# Reshaping a minibinder for phosphopantetheine adenylyltransferase

The target is phosphopantetheine adenylyltransferase from Moorella thermoacetica, an enzyme of coenzyme A biosynthesis. The site combines an exposed strand edge with neighboring helices and loops.

Target sequence: MKVAVYPGTFDPITNGHLDIIRRAVSIFDRVVVGVAADNYKKTLFSLEERVELVRTVTRDIPGVTVKSFSGLLVDFARREEAVAIVRGLRAVSDFEYEFQMSIMNKKLASDLETVFLMTATEYSFLSSSIIRQAASLGGCIHGLVPPEVERVLLKRYGFL

Starting binder: HIYYRFRTRFNEEFLKELFDFLLRAFRRARRRGLPVNVAMMLNFEGDDVIVRVLYESPDREEFLRAYRRFLKRYGISFEIVR

Here is the predicted structure of the unmutated complex.
């Protein structure tokens, strides 16, 4: 049984994240979506809200489980008995950071592999921060996030 | 799943170029409306890196010809593994 972890803040989860999750479950028997509890930046949604949103939008994807984690990613991966950490890359410009993180993760857990997945072109410029900004201004975010996330964002900013 | 694996001396610029090559192949298949999934898997070992590439798409043979040409520029050949 091959298990991978897919970590992120997911504030909120986007259709770009969902695309990566779907690609990951085609490669691994189980994908644990790890929602990071320890963020240096303030989040729009609480940890519990972010976990619940991820669970809601992935409920129909076989092989997905959702858990929060704090502390080192490699310790979370070890607890989940994962063989790999999945990263979604949108552009070459993000590669340097993700590459350095993969070296550090290898030093901390020598049996852990980093897997880079390509996201669909329509999501290549999509980030949670762009989504939050657009939603805060009443901009249209339809089709960029799951419908359940769209509704929650619009409600949070007082547009519903 | 089928992987195309090789071992090479760690070189960040080469890995960036490899990633860019894979991203272009992914996007080309998408523009053609083909189902496609691409992964680049890295395992660091001393001064070396073991690279496994997964490319799943109906245009796999076209991808492999281009992949061999790309790697040949760096003196690299790959093995097919499961």
């Amino acid at each position: 049984m091959k298990v991978a972890v897919y970590p992120g803040t997911f504030d909120p989860i986007t259709n770009g994240h969902l695309d990566i999750i779907r690609r990951a479950v085609s490669i691994f028997d189980r994908v644990v979506v790890g929602v990071a509890a320890d963020n240096y930046k303030k989040t729009l949604f609480s940890l519990e809200e972010r976990v619940e949103l991820v669970r809601t939008v992935t409920r129909d994807i076989p092989g997905v489980t959702v858990k929060s984690f704090s502390g080192l990613l490699v310790d979370f991966a070890r607890r989940e008995e994962a063989v790999a950490i999945v990263r979604g890359l949108r552009a070459v410009s993000d590669f340097e950071y993700e590459f350095q993180m993969s070296i550090m993760n290898k030093k901390l857990a020598s049996d852990l592999e980093t897997v880079f997945l390509m996201t669909a072109t329509e999501y290549s410029f999509l980030s949670s921060s762009i989504i939050r900004q657009a939603a805060s201004l009443g901009g249209c975010i339809h089709g960029l996030v799951p419908p359940e996330v769209e509704r929650v964002l619009l409600k949070r900013y007082g547009f519903l | 799943h089928i992987y195309y694996r090789f071992r090479t001396r760690f070189n960040e610029e080469f890995l960036k170029e490899l990633f860019d090559f894979l991203l272009r192949a992914f996007r080309r298949a998408r523009r053609r409306g083909l189902p496609v999934n691409v992964a680049m898997m890295l395992n660091f070992e001393g001064d070396d890196v073991i690279v496994r590439v997964l490319y799943e798409s109906p245009d796999r043979e076209e991808f492999l010809r281009a992949y061999r040409r790309f790697l040949k520029r760096y003196g690299i050949s790959f093995e097919i593994v499961r």

The 82-residue binder lays its first helix across target Phe95, Phe99 and Met118, and pairs its second strand with the target's at Thr114 and Phe116. All structures and binding outcomes here are computed, not measured. Each variant is built on and compared with the baseline, the best design so far.

## E12M

Binder Glu12, in the first helix, touches target Phe99 and sits near the similarly charged Glu96. Is E12M tolerated without loss of predicted affinity?

Prediction: Yes, affinity even improves, and E12M joins the baseline. Methionine contacts target Phe95, Glu96 and Phe99, probably trading repulsion for nonpolar packing.

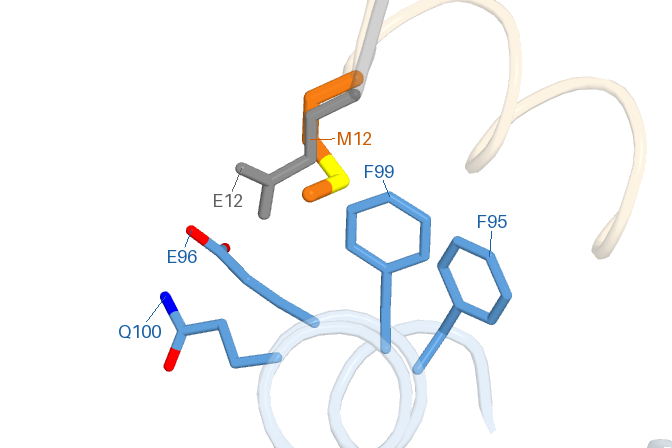
E12M beside target Phe95, Glu96 and Phe99, with the old side chain gray, the new one orange and target residues blue. Here and below, any dashes link polar atoms that lie close in one sampled model; the text goes by what most predictions agree on, which may be fewer bonds.

## L23I

Binder Leu23, further along that helix, rests against target Met118. Is the L23I variant expected to bind worse?

Prediction: No, about the same, so the baseline stays. Isoleucine, similar in size and greasiness, keeps that contact.

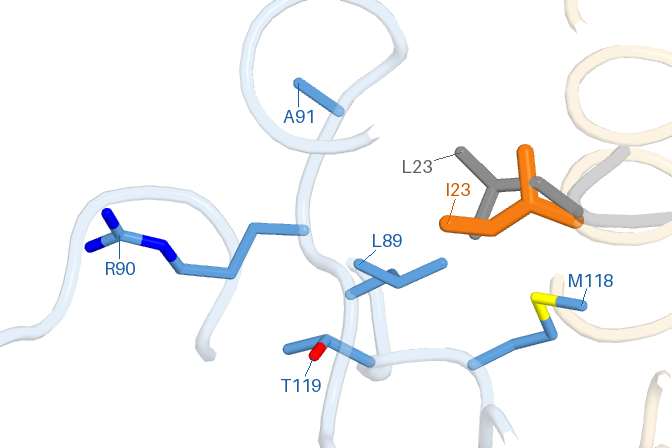
L23I with target Ala91 and Met118.

## R30E+M40Q

Binder Arg30, in the helix, forms salt bridges with target Asp19 and Glu122 but lies near Arg23. Binder Met40, in the second strand, touches target Phe95 and pairs backbones with Phe116. Should R30E+M40Q go into affinity maturation?

Prediction: Yes, the pair seems to boost binding, and both are carried forward. Glu30 hydrogen-bonds to the backbone and side chain of target Thr121, while Gln40 keeps the strand pairing. Relieving repulsion from target Arg23 may help, though neither replacement is tested alone.

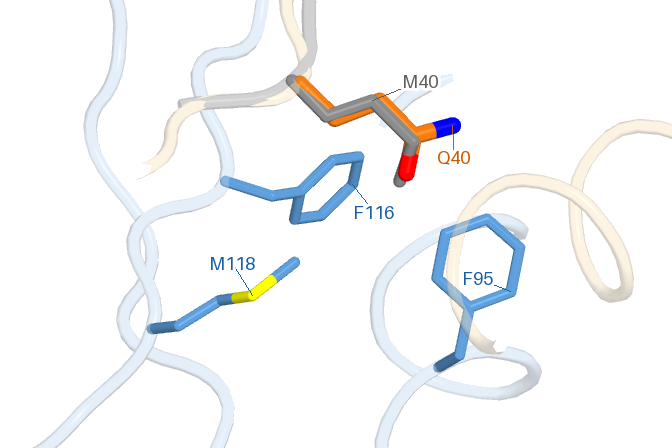
M40Q with target Phe95, Phe116 and Met118.

## K16L+L23V

On the binder helix, Lys16 touches target Val92 and Phe95 and forms a salt bridge with Glu96. Binder Leu23 meets target Ala91 and Met118. Does K16L+L23V preserve predicted affinity?

Prediction: No, affinity drops, and the pair is set aside. Leu16 touches target Phe95 and Glu96 without the salt bridge, and Val23 reaches only Met118. Lost charge pairing or thinner packing could be responsible.

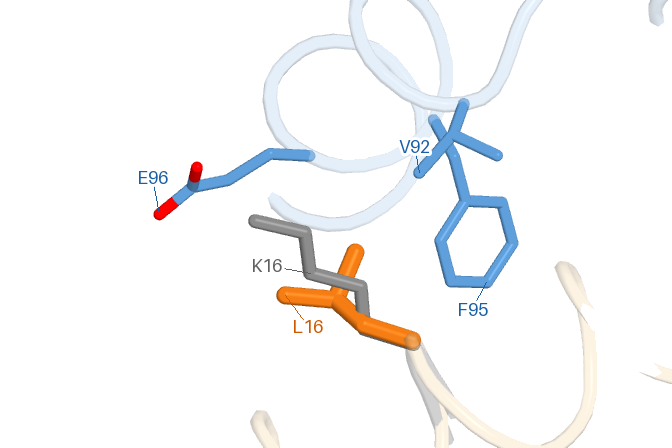
K16L with target Val92, Phe95 and Glu96.

## E30V+M41L

Binder Glu30 hydrogen-bonds to target Thr121, while the second strand's Met41 lies against target Glu113 and Val115. Should we expect weaker binding from E30V+M41L?

Prediction: Yes, far weaker, so neither is kept. Val30 only grazes Thr121, and Leu41 retains just Val115. The missing hydrogen bonds are a plausible cause, but the two effects cannot be separated.

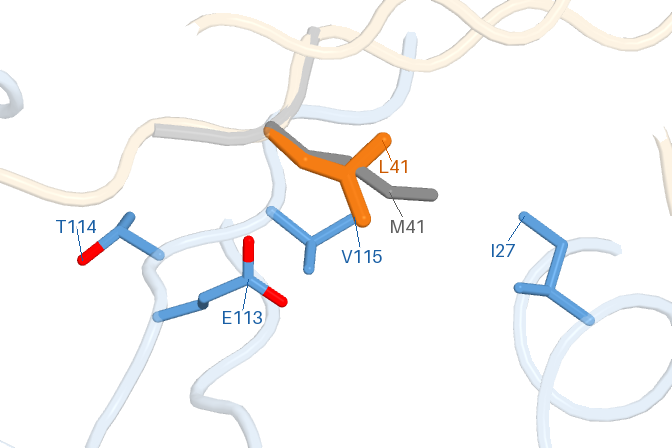
M41L with target Glu113 and Val115.

## A39L

Binder Ala39, in the second strand, lightly brushes target Ile27 and Val115 through Leu117. Is A39L worth advancing?

Prediction: No, it seems to undermine binding. Leucine packs against target Ile27, Val115 and Leu117, but binder Leu54 loses target Ile27 and binder Leu22 loses target Met118. The extra bulk may disturb the surrounding fit.

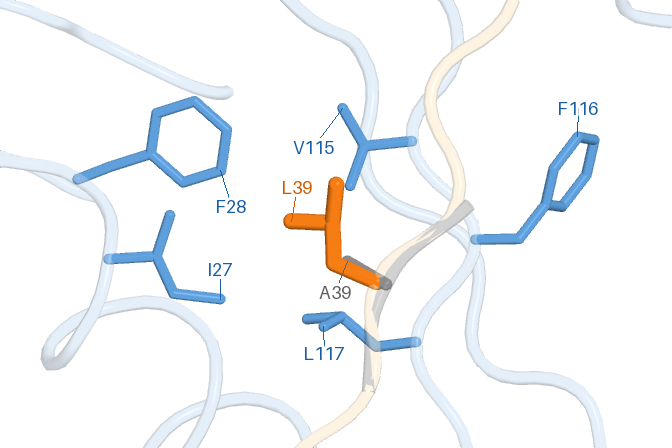
A39L with target Ile27, Val115 and Leu117.

## K16N

Binder Lys16 pairs its charge with target Glu96 and touches Val92 and Phe95. Can the helix accept K16N without losing predicted affinity?

Prediction: Yes, affinity is essentially unchanged, and the baseline stands. Asparagine touches only Val92. The salt bridge appears dispensable, perhaps because nearby binder residues gain packing.

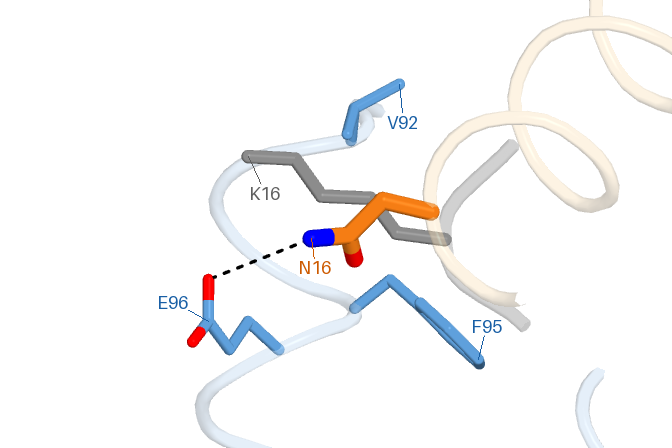
K16N with target Val92, Phe95 and Glu96.

## R52P+L54P

In the binder's third strand, Arg52 forms a salt bridge with target Glu113, and Leu54 touches target Ile27. Is R52P+L54P expected to bind worse than the baseline?

Prediction: Yes, far worse, and it is dropped. No reliable bound arrangement emerges. Proline lacks a backbone hydrogen-bond donor, so two of them probably disrupt the sheet.

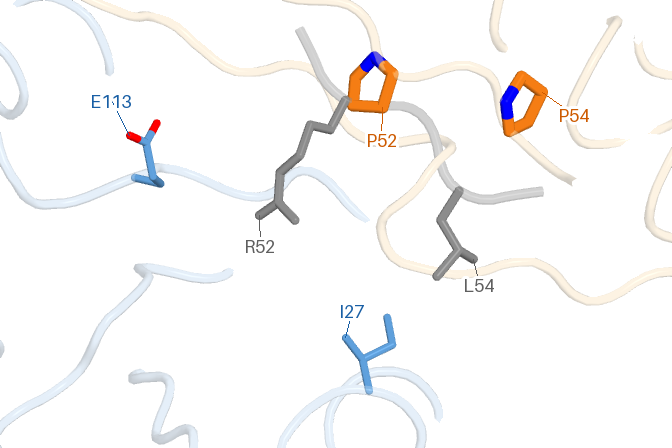
R52P+L54P with target Ile27 and Glu113.

## R27V+R52E

From the binder helix, Arg27 hydrogen-bonds to target Thr121 and the backbones of Arg90 and Thr119. Binder Arg52 pairs with target Glu113. Does R27V+R52E belong in affinity maturation?

Prediction: No, binding appears to weaken. Val27 loses those hydrogen bonds, and Glu52 brings negative charge near Glu113. Either could hurt.

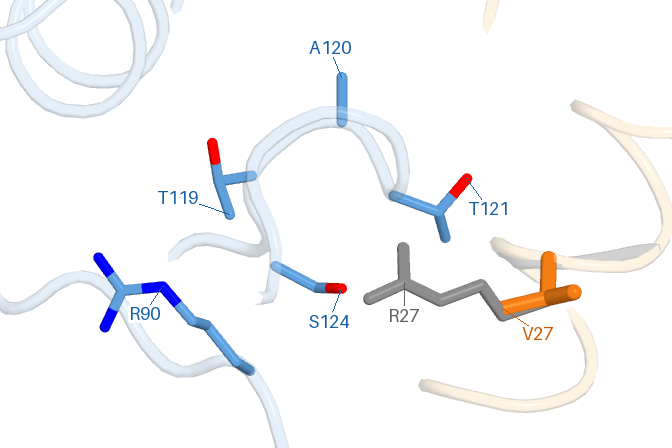
R27V with target Arg90, Thr119 and Thr121.

## V36A+L42R

Binder Val36, in a loop, hydrogen-bonds through its backbone to target Arg23. The second strand's Leu42 contacts target Phe99 and Phe116 and pairs with Thr114. Does predicted affinity survive V36A+L42R?

Prediction: No, it falls, so the baseline stays. Both backbone bonds persist and Arg42 even adds target Phe95, so lost contacts do not explain this. Burying a charge among nonpolar side chains may be the cost.

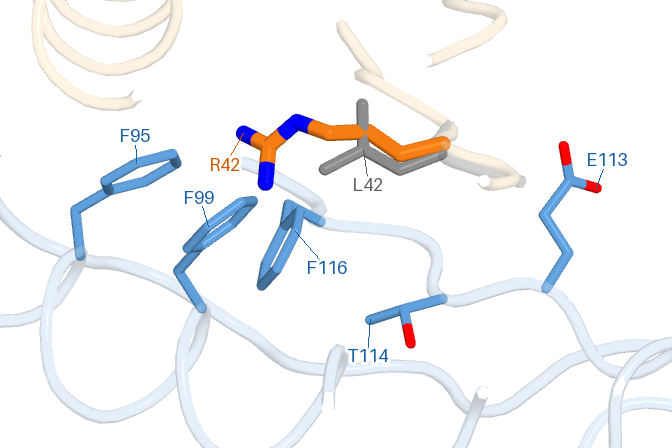
L42R with target Phe95, Phe99 and Phe116.

## M12Y+F19I

On the binder helix, Met12 touches target Phe99, while Phe19 nestles among target Leu89, Val92, Phe95 and Met118. Should M12Y+F19I weaken modelled binding?

Prediction: No, it is about the same, and the baseline holds. Tyr12 adds target Phe95 and Glu96, while Ile19 loses Met118. Gain and loss may cancel.

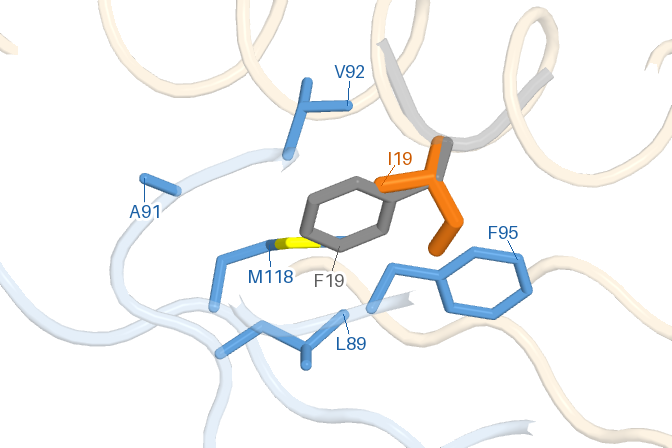
F19I with target Leu89, Val92, Phe95 and Met118.

## H1L

The binder's terminal His1 hydrogen-bonds to the backbone of target Ser26 and touches Ile27. Should H1L go forward?

Prediction: It is optional, as binding seems unaffected, and the baseline keeps histidine. Leucine retains only the Ile27 contact, suggesting that the hydrogen bond contributes little.

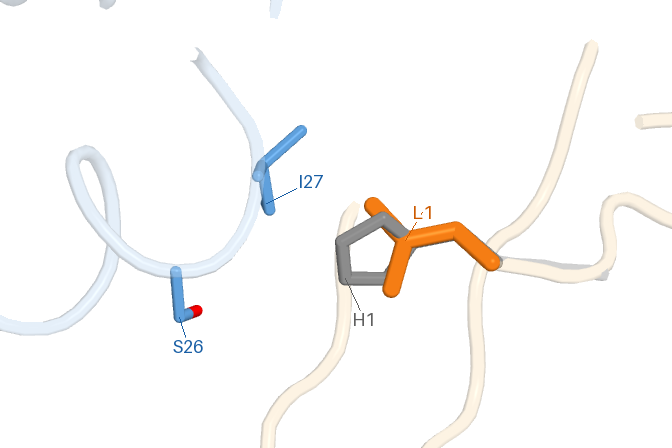
H1L with target Ser26 and Ile27.

## F19M+L22V

Binder helix residues Phe19 and Leu22 both touch target Met118, with Phe19 also reaching target Leu89, Val92 and Phe95. Is F19M+L22V tolerated at no cost in predicted affinity?

Prediction: No, affinity declines, and neither is kept. Met19 loses Val92, and although Val22 still reaches Met118, binder Leu23 no longer does. The smaller side chains probably fill this patch less snugly.

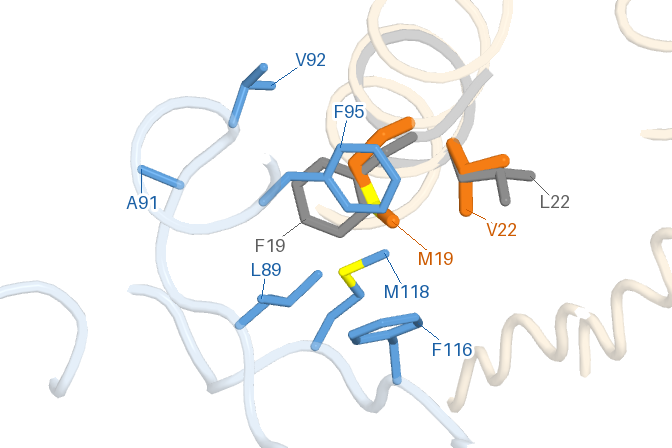
F19M+L22V with target Leu89, Val92, Phe95 and Met118.

## Y3F

Binder Tyr3, in the first strand, only skims target Ile27. Would we expect the Y3F variant to bind worse?

Prediction: No, it roughly matches the baseline, which stays. Phenylalanine makes no lasting target contact, consistent with a peripheral position.

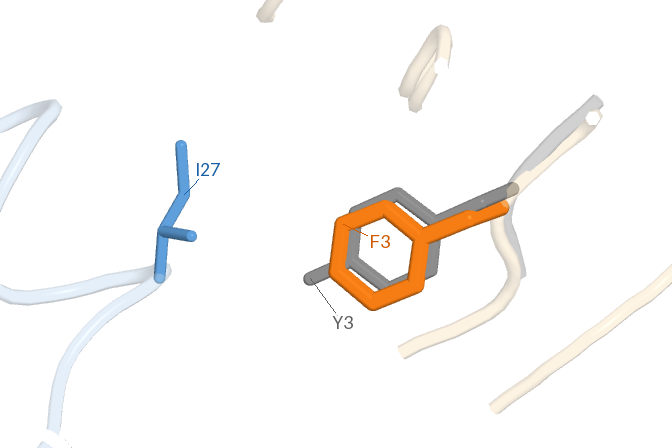
Y3F with target Ile27.

## F44Y+R52N

Binder Phe44, in the second strand, lies against target Phe99, Ser102, Ile103 and Lys106. Binder Arg52 bridges to target Glu113. Should F44Y+R52N enter affinity maturation?

Prediction: It is optional, with binding apparently unchanged, and is not carried forward. Tyr44 keeps the packing and adds a hydrogen bond to Ser102, while Asn52 gives up the salt bridge. These changes may offset each other, or both may be minor.

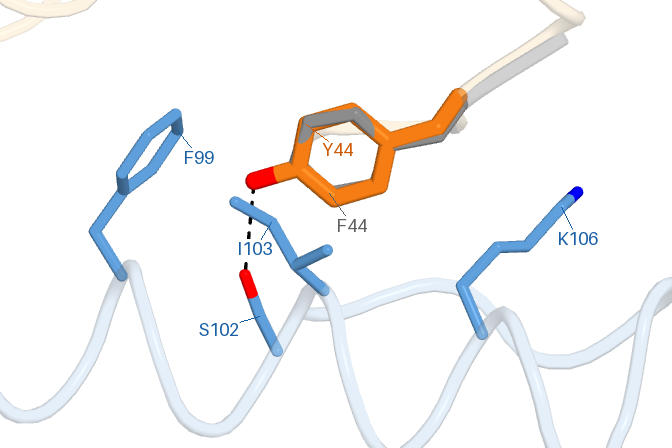
F44Y with target Phe99, Ser102, Ile103 and Lys106.

## F10L+M12R

Binder Phe10, in the loop before the helix, touches target Phe99 and Ile103. Binder Met12 also meets Phe99. Can F10L+M12R maintain predicted affinity?

Prediction: Yes, and it improves, making this the new baseline. Both residues still touch Phe99, Leu10 lets go of Ile103, and Arg12 forms a salt bridge with target Glu96. Complementary charge plausibly helps, although its effect is not isolated.

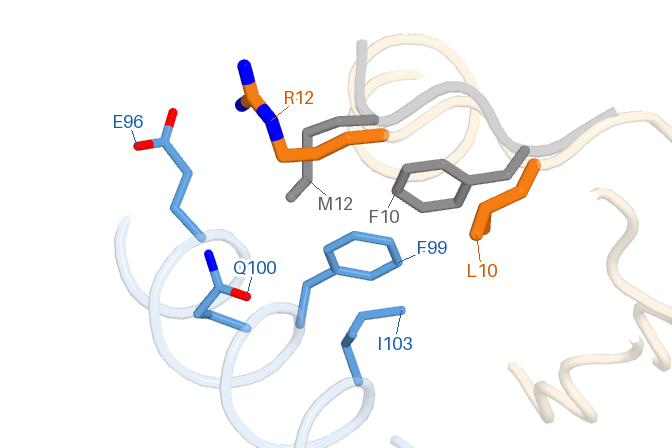
F10L+M12R with target Glu96, Phe99 and Ile103.

## F10L+E12R+R30E+M40Q

The best design overall carries these four replacements and is predicted to bind far better than the start, with a confidently modelled interface.

Final binder: HIYYRFRTRLNREFLKELFDFLLRAFRRAERRGLPVNVAQMLNFEGDDVIVRVLYESPDREEFLRAYRRFLKRYGISFEIVR

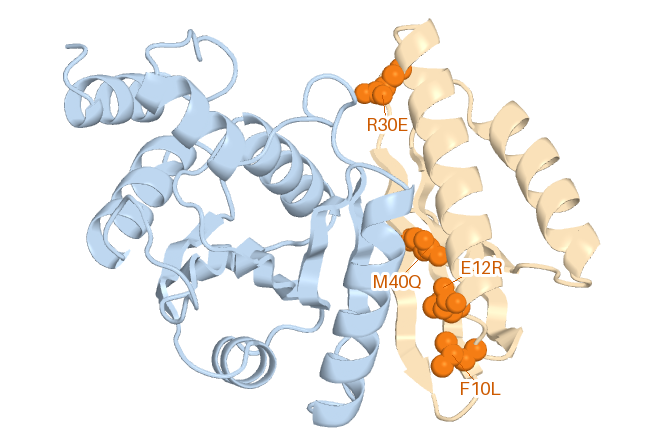
The final complex, with the target pale blue, the binder pale orange and side chains that differ from the start as orange spheres.

## What this target wants

The predictions favor a nonpolar core, with binder Leu15, Phe19, Leu22, Leu23, Phe26 and Leu42 covering the target surface around Phe95, Phe99 and Met118. Binder positions 40 and 42 supply backbone pairing, with a small residue preferred at 39 and an aromatic ring fitting at 44.

Around that core, they favor methionine or arginine over glutamate at binder position 12, near target Glu96. They also favor keeping binder Arg27 and Glu30, which hydrogen-bond to the target's Thr121 loop, though much of this evidence comes from paired replacements. Binder positions 1 and 3 look permissive, and 16 accepts asparagine.

The computed results argue against prolines in the binder's third strand and extra bulk at 39. More tentatively, they discourage a charge at 42, valine at 27 or 30, and shrinking 19 and 22 together.